Substitutions in a minibinder directed at the sensor histidine kinase YpdA

Target, YpdA from Kordia (possibly a single domain of it): MSLNELSLRYDLLNSQMNPHFINNAIQSICNAMTKGNVNQSINWLNRLSHLYRLVQKSTKSKLIDLQDEIKISTLYIELQRDLFEKGFVYTIVIDEALKADLEFTKVPPLILQPLIENAIVHGLKGMKRTGKGELKISIKLEEEQLYVCITDNGDGITKTAEELNEGSGISLENINERLKIINGSESKKKLLDVRTLRNTTGTVAGTQSCLRIPLIQI

Starting minibinder: NKAEELREFFEELKEKYGDRDDYQKLLILFFQYFVEKLDEVGDDEDEYKKILKDSIKILYEFFKR

A model of the two together, with the target as the first chain:
């Protein structure tokens, strides 16, 4: 494969995944080698290659199985967790009504990825060394739509709008446009809603990003 | 010999992006080439593991300098 062909793939990858994530993962792999952790370096390189291949395959289709979107999300979250010095915890909660139909439920590829990335990279940014970071993904069936919420316990959106968009290969505005196309122009509900969570004392308790995707089952 | 192909491609990348300003692009392009080599192996687990080991060795030697 020629350098020119790979350079075109590089540009395509940047439109689908944050290049800073890929670079940080590669640098962490090399740092583990420098410290003598050869098996961990090999394991991380292999997992990063699996993620890359899943992303590459998924972007060849207009729609993918919800099961596959969850697999991509899970692998991405776990690699990011390994890059946190003390890790973080995550949960994925799926309505029971959807669990039997994950491979028949269709979503646009990488529709969740930018929100998950924003939650980890920007939401949990201050928690890399505490071990107290938490990420929750809720996938529910509401009014014949998928209602997906991604919640972190980090610093919230009141930091800056620019911090929420930094490092993402896909902007939140891009997600809104994709959701409008998929849902049609007649939707009266907010398709992407990003809000700051506050505890009972009024202190910032995190960010929640919720999106609505039409239920498509084949 | 896939190990030779990996090293030759890495040397080509170093000639073009080897200044410290651009080495991040070098790493991503090498990673993409490495994944292409993994895809060429199919179900041969021994060759798969060899490509992983050869790739990490090349990266390690680059950063050790």
């Amino acid at each position: 494969m020629s350098l020119n062909e790979l350079s075109l793939r590089y540009d395509l990858l940047n439109s689908q995944m944050n290049p800073h994530f890929i670079n940080n993962a590669i640098q962490s792999i090399c740092n583990a080698m420098t410290k003598g952790n050869v098996n961990q370096s090999i394991n991380w390189l292999n997992r990063l290659s699996h993620l890359y291949r899943l992303v590459q395959k998924s972007t060849k289709s207009k729609l993918i199985d919800l099961q596959d979107e969850i697999k991509i999300s899970t692998l991405y979250i776990e690699l990011q967790r390994d890059l946190f010095e003390k890790g973080f915890v995550y949960t994925i909660v799926i309505d029971e009504a959807l669990k039997a139909d994950l491979e028949f439920t269709k979503v646009p590829p990488l529709i969740l990825q930018p929100l998950i990335e924003n939650a980890i990279v920007h939401g949990l940014k201050g928690m890399k060394r505490t071990g107290k970071g938490e990420l929750k993904i809720s996938i529910k069936l509401e009014e014949e739509q998928l209602y997906v919420c991604i919640t972190d316990n980090g610093d919230g959106i009141t930091k800056t709008a620019e911090e929420l968009n930094e490092g993402s290969g896909i902007s939140l505005e891009n997600i809104n446009e994709r959701l409008k196309i998929i849902n049609g122009s007649e939707s009266k509900k907010k398709l992407l809603d990003v809000r700051t969570l506050r505890n009972t004392t009024g202190t910032v308790a995190g960010t929640q990003s919720c999106l609505r995707i039409p239920l498509i089952q084949i | 010999n896939k190990a030779e192909e990996l090293r030759e491609f890495f040397e080509e990348l170093k000639e073009k992006y080897g200044d410290r300003d651009d080495y991040q692009k070098l790493l991503i392009l090498f990673f993409q080439y490495f994944v292409e080599k993994l895809d060429e192996v199919g179900d041969d687990e021994d060759e798969y593991k060899k490509i992983l080991k050869d790739s990490i060795k090349i990266l390690y030697e680059f950063f050790k300098r």

The site was almost entirely helical. Binder helix 2 lay across target L6, Y10, I22, I26 and Y52, with target R9 and R53 nearby. Helix 3 covered the target surface around C30, M33, L45 and N46, and helix 1 reached target L3 and L6. All structures and binding changes described here are computational predictions, not experimental observations. Each mutant was made from, and compared with, the best design so far, called the parent. Substitutions always refer to the binder.

1. The first mutant combined L13F, Y23N and F31T. Binder L13 and Y23 only grazed target L3 and Q27, respectively, whereas F31, in helix 2, sat among target I26, L45, L48, S49 and Y52. The mutant was predicted to bind far worse, and could not be placed reliably on the target. A small, polar threonine would probably leave that hydrophobic pocket underfilled, though the other substitutions may have contributed.

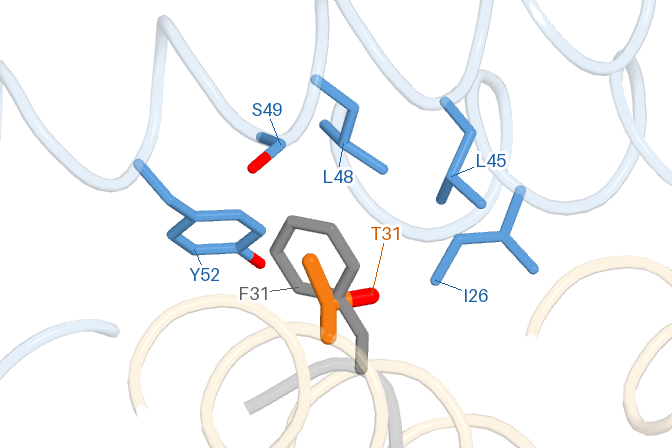
F31T is shown with target I26, L45, L48, S49 and Y52, with the old side chain gray, the new one orange and target residues blue. These views use one predicted model apiece and draw its polar contacts as dashes; the discussion ignores those that don't recur across predictions.

2. Next came F31V, E36I and Y48Q. Besides the pocket residue F31, these replaced binder E36, which formed a salt bridge with target R9, and Y48 in helix 3, which hydrogen-bonded to target N46 and R53. Together they were predicted to diminish binding severely, and no dependable complex emerged. Valine is hydrophobic but much smaller than phenylalanine, and isoleucine cannot pair with arginine, so several losses may have added up.

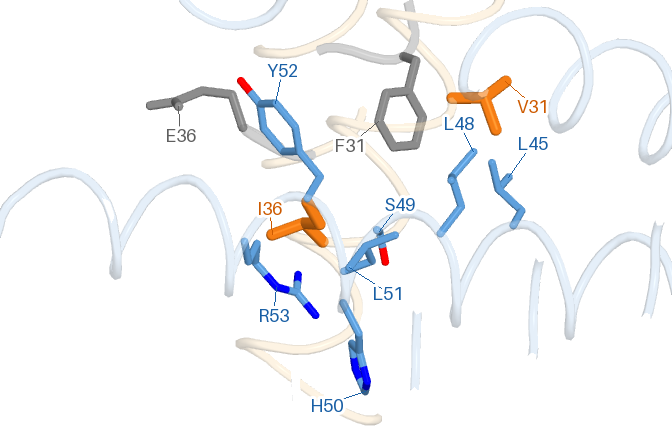
F31V and E36I are shown near target L45, L48, S49, Y52 and R53, with the mutant laid onto the parent's pose.

3. Q32I changed a helix 2 glutamine that hydrogen-bonded to the backbone of target R9 and leaned against target Y52. Predicted binding was essentially unchanged, so the starting design remained the parent. The isoleucine lay against target L6, R9, Y10, L13 and Y52, and the pose shifted, bringing helix 1 against target C30, M33 and V38. Broader nonpolar contact may have just offset the lost hydrogen bond.

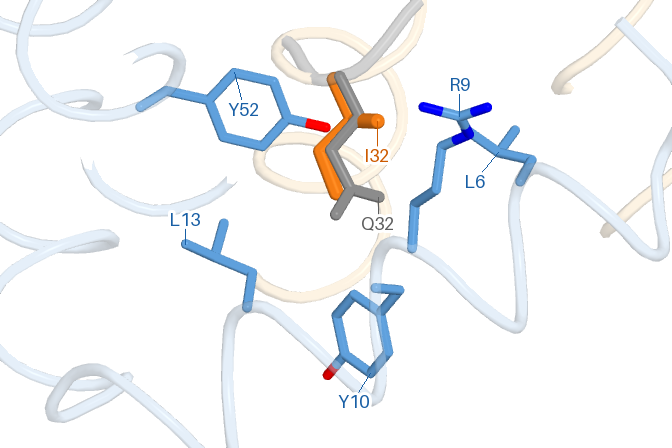
Q32I is shown with target L6, R9, Y10, L13 and Y52.

4. Q24N was paired with I56R. Binder Q24 hydrogen-bonded to target N23, and I56, in helix 3, nestled among target I29, M33, S41 and L45. A far weaker interaction was predicted, with no trustworthy binding mode. Forcing a long, charged arginine into a mostly nonpolar patch was the likelier cause, although the shorter asparagine might also have fallen short of its partner.

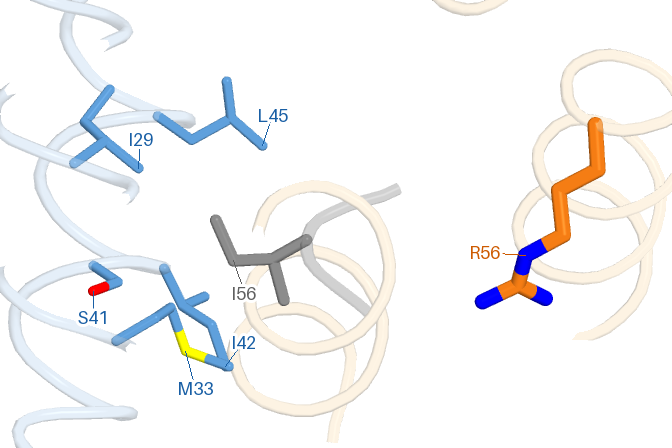
I56R is shown with target I29, M33, S41, I42 and L45, with the mutant laid onto the parent's pose.

5. This mutant carried Q24E, Q32I and F63I. In the parent, Q24 and Q32 made their hydrogen bonds to target N23 and R9, and F63, late in helix 3, rested on target C30. The combination was predicted to boost binding and became the new parent. Binder E24 kept the bond to target N23 and added one to H20, I32 again filled the space beside target Y10 and L13, and I63 made no persistent contact. Because Q32I alone had been neutral, the gain probably needed at least one of the other substitutions, with the new hydrogen bond an attractive explanation.

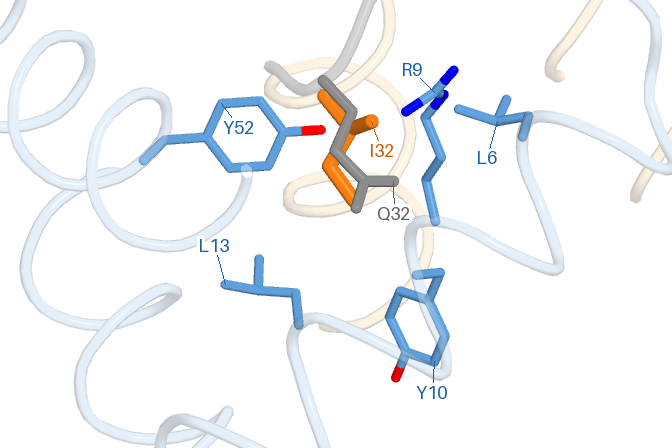
Q32I is shown among target L6, R9, Y10, L13 and Y52.

6. L6P, L27P and I32M were introduced together. In this parent's model, binder L6 touched target M33, L27 met target I26 and Q27, and I32 held its newly acquired site. The mutant was predicted to bind worse. Binder P6 had no lasting contact, P27 only brushed target N23 and I26, and M32 no longer reached target L13. Proline lacks the amide hydrogen that a helix needs, so distortion of helices 1 and 2 plausibly mattered too.

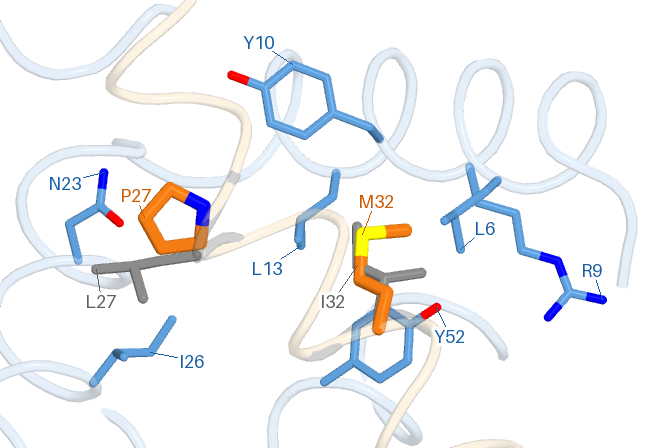
I32M and L27P are shown with target L6, R9, Y10, L13, N23, I26 and Y52.

7. E61I and R65E altered the binder's C-terminal end, where E61 skimmed target L3 and R65 lay against it. The prediction was for about the same binding, and the parent was retained. Both new side chains made only glancing contact with target L3, suggesting that these peripheral positions contributed little.

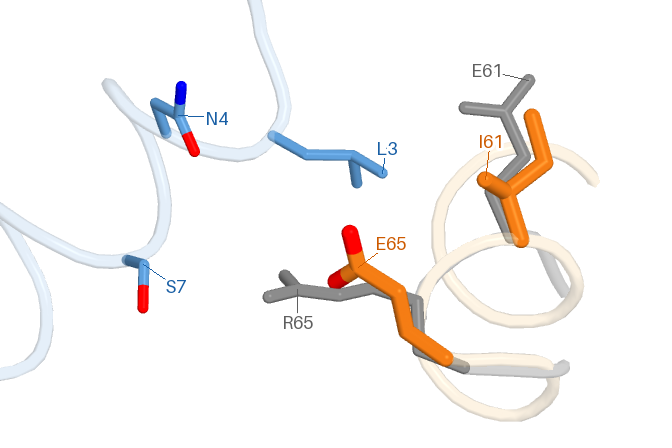
R65E and E61I are shown near target L3, N4 and S7.

8. The next set was L27Y, E36D and I58H. Binder L27 contacted target I26 and Q27, and I58 contacted target L3 and L6. Binder E36 paired with target R9 and, in this parent, hydrogen-bonded to target Y52. These substitutions were predicted to diminish binding sharply, leaving the pose uncertain. Aspartate keeps the charge but may lack the reach, while tyrosine and histidine may have fitted poorly where aliphatic side chains had been. Their effects could not be separated.

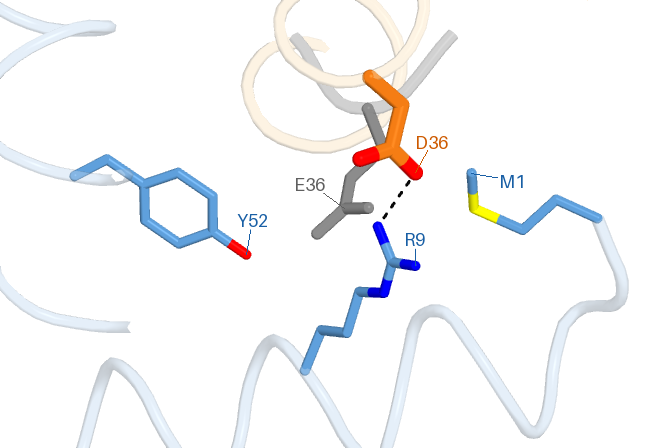
E36D is shown with target M1, R9 and Y52.

9. L29M replaced a helix 2 leucine lying against target L6 and Y10. It was predicted to leave binding much as it was, and was not carried forward. Methionine kept the same partners, so this spot apparently accepted either nonpolar side chain.

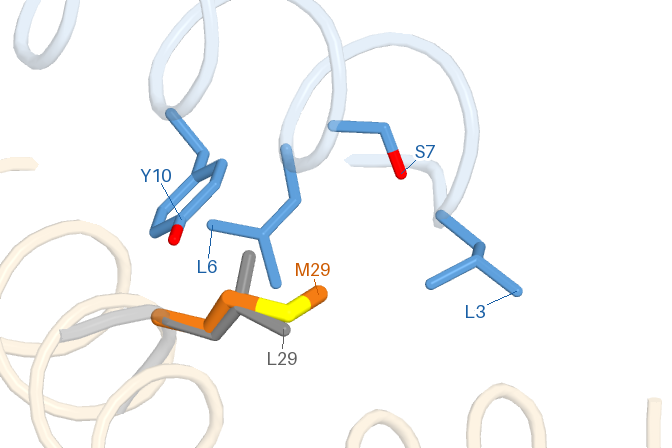
L29M is shown with target L3, L6, S7 and Y10.

10. E24Q, K25I and Y33N all fell in helix 2. Binder E24 hydrogen-bonded to target H20 and N23, K25 lay along target Y10, and Y33 covered target M1 and L6. The mutant was predicted to bind worse than the parent. Binder I25 still met target Y10, but Q24 made neither hydrogen bond and N33 scarcely reached the tyrosine's partners. This fitted a useful role for the glutamate, although losing the aromatic ring could equally have been responsible.

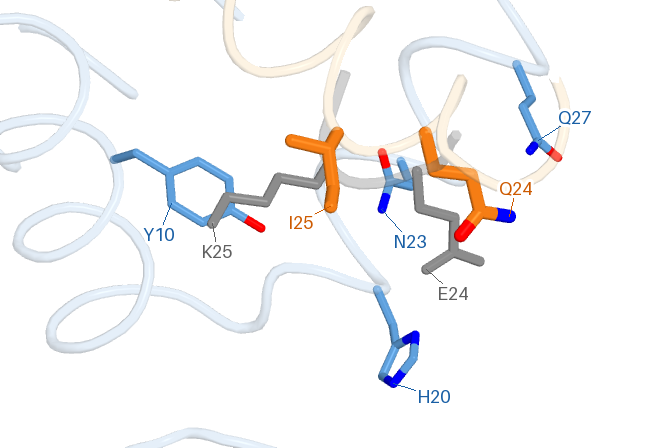
E24Q and K25I are shown with target Y10, H20, N23 and Q27.

11. Y23R changed a helix 2 residue at the rim of the interface, in light contact with target Q27. It was predicted to boost binding, and this mutant became the parent. The arginine made no consistent contact with the target. Elsewhere, binder L52 and K53 gained contact with target I42, and Y60 with target C30, while binder L27 left target I26. The benefit may have been indirect, through the seating of helix 3, but the contacts did not establish a cause.

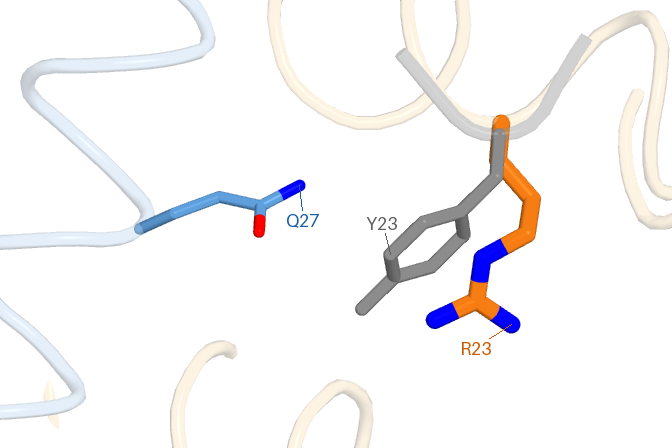
Y23R is shown beside target Q27.

12. E12Q and L13A were made in helix 1, where E12 rested against target L3 and L13 lightly touched target L3 and L6. The pair was predicted to bind much worse. Neither new residue stayed in contact with the target. Binder Y48 also lost its hydrogen bond to target R53, and Y60 its contact with target M33. Such modest local contacts hardly explained so large a drop; the leucine may also have supported the binder's own helical bundle.

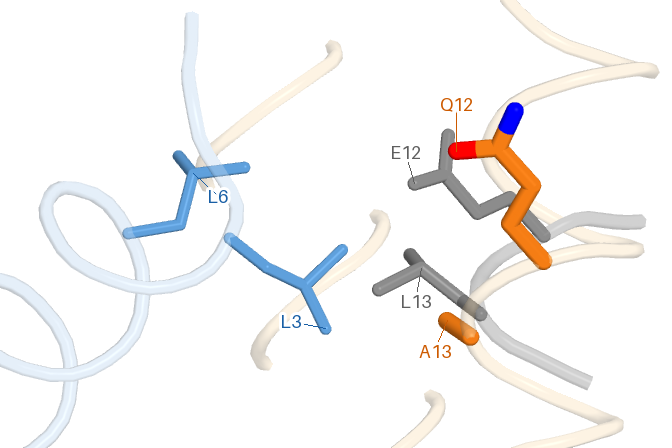
E12Q and L13A are shown with target L3 and L6.

13. This mutant combined E12L, V35A and E36W. Binder E12 touched target L3, V35 fitted between target S49, Y52 and R53, and E36 formed the salt bridge with target R9. The changes were predicted to diminish binding. Binder L12 still met target L3, but A35 reached only target Y52, and W36 lay against target M1 with no charge to offer R9. New contacts from binder F34, L38 and D39 apparently did not make up for the smaller side chain and missing ion pair.

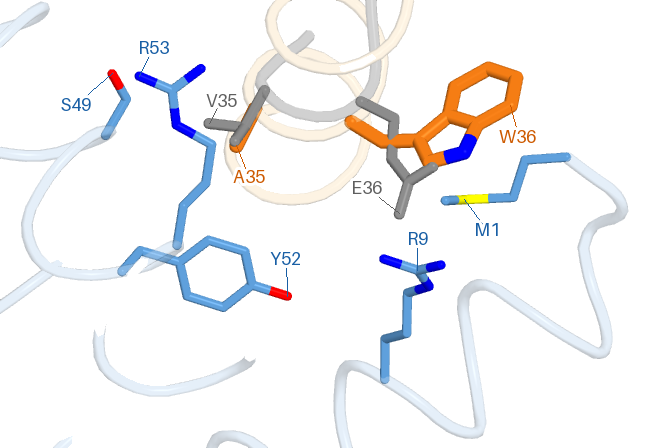
V35A and E36W are shown with target M1, R9, S49, Y52 and R53.

14. Y33F removed only the hydroxyl from a helix 2 ring resting on target L6. Binding was predicted to be worse. The ring kept its contact, but binder I32 lost target L13, and Y48 lost its contact with target N46 and its hydrogen bond to R53. The hydroxyl had no evident target partner, so the reason was unclear, though it may have helped to position the helices.

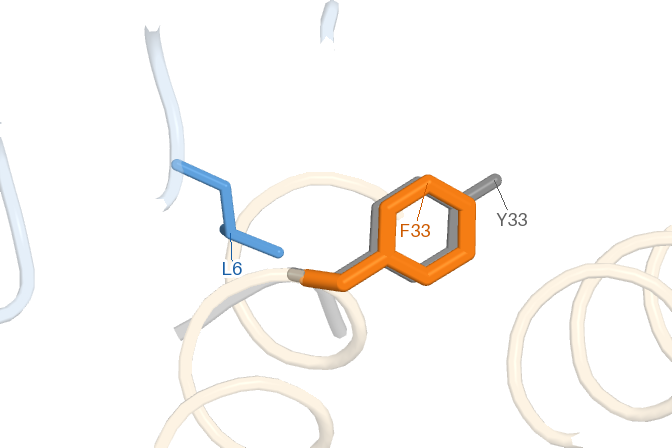
Y33F is shown with target L6.

15. F9M and F34I replaced two phenylalanines, F9 in helix 1 against target L3 and L6, and F34 in helix 2 against target L45. The mutant was predicted to bind better and replaced the parent. Binder M9 retained target L6, while I34 only grazed target L45. Since direct contact shrank, better packing within the binder was a possible explanation, and neither substitution could be credited alone.

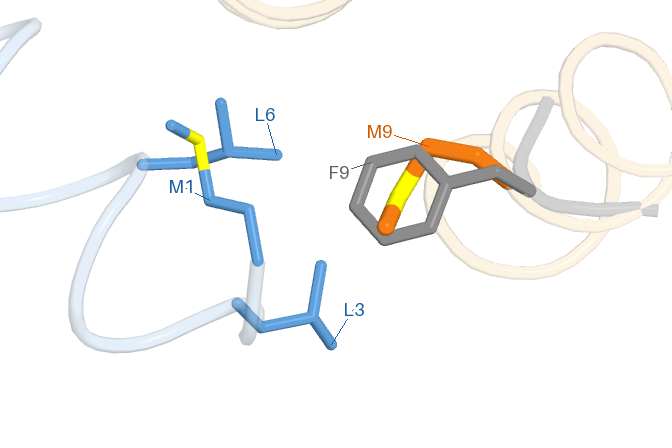
F9M is shown with target M1, L3 and L6.

That mutant was the best design overall, carrying F9M, Y23R, Q24E, Q32I, F34I and F63I. It had a confidently modelled interface and was predicted to bind far better than the starting design.

Final minibinder: NKAEELREMFEELKEKYGDRDDREKLLILFFIYIVEKLDEVGDDEDEYKKILKDSIKILYEFIKR

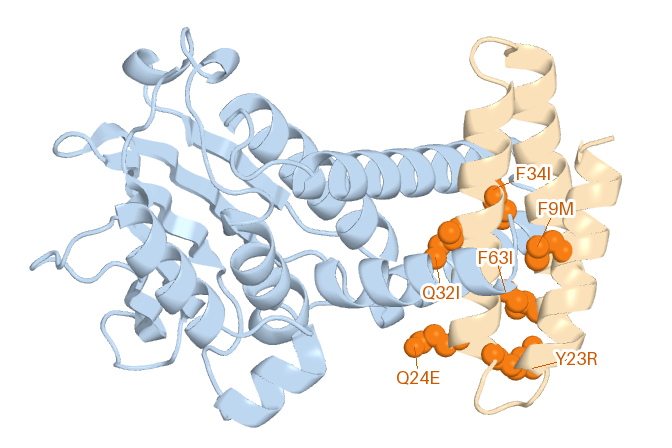
The final complex is shown with the target pale blue, the binder pale orange and side chains that differ from the start as orange spheres.

The predictions favored a hydrophobic center, built mainly on binder helices 2 and 3. In helix 2, that meant a large aromatic at 31 for the pocket lined by target L45, L48 and Y52, nonpolar residues at 28, 29 and 32 around target Y10, and valine at 35. In helix 3, L52, I56 and Y60 covered target I42, L45 and M33. Around this center, the favored binder had E24 for target H20 and N23, E36 for target R9, D39 for target R53, and Y48 for target N46 and R53. Single substitutions supported arginine at binder position 23 and tyrosine over phenylalanine at 33, while position 29 tolerated methionine.

The predictions argued against shrinking binder residues 13, 31 or 35, placing a charge at 56, shortening or replacing the glutamate at 36, and putting proline in the helices. Those warnings remained inferences, because each came from mutants with several substitutions.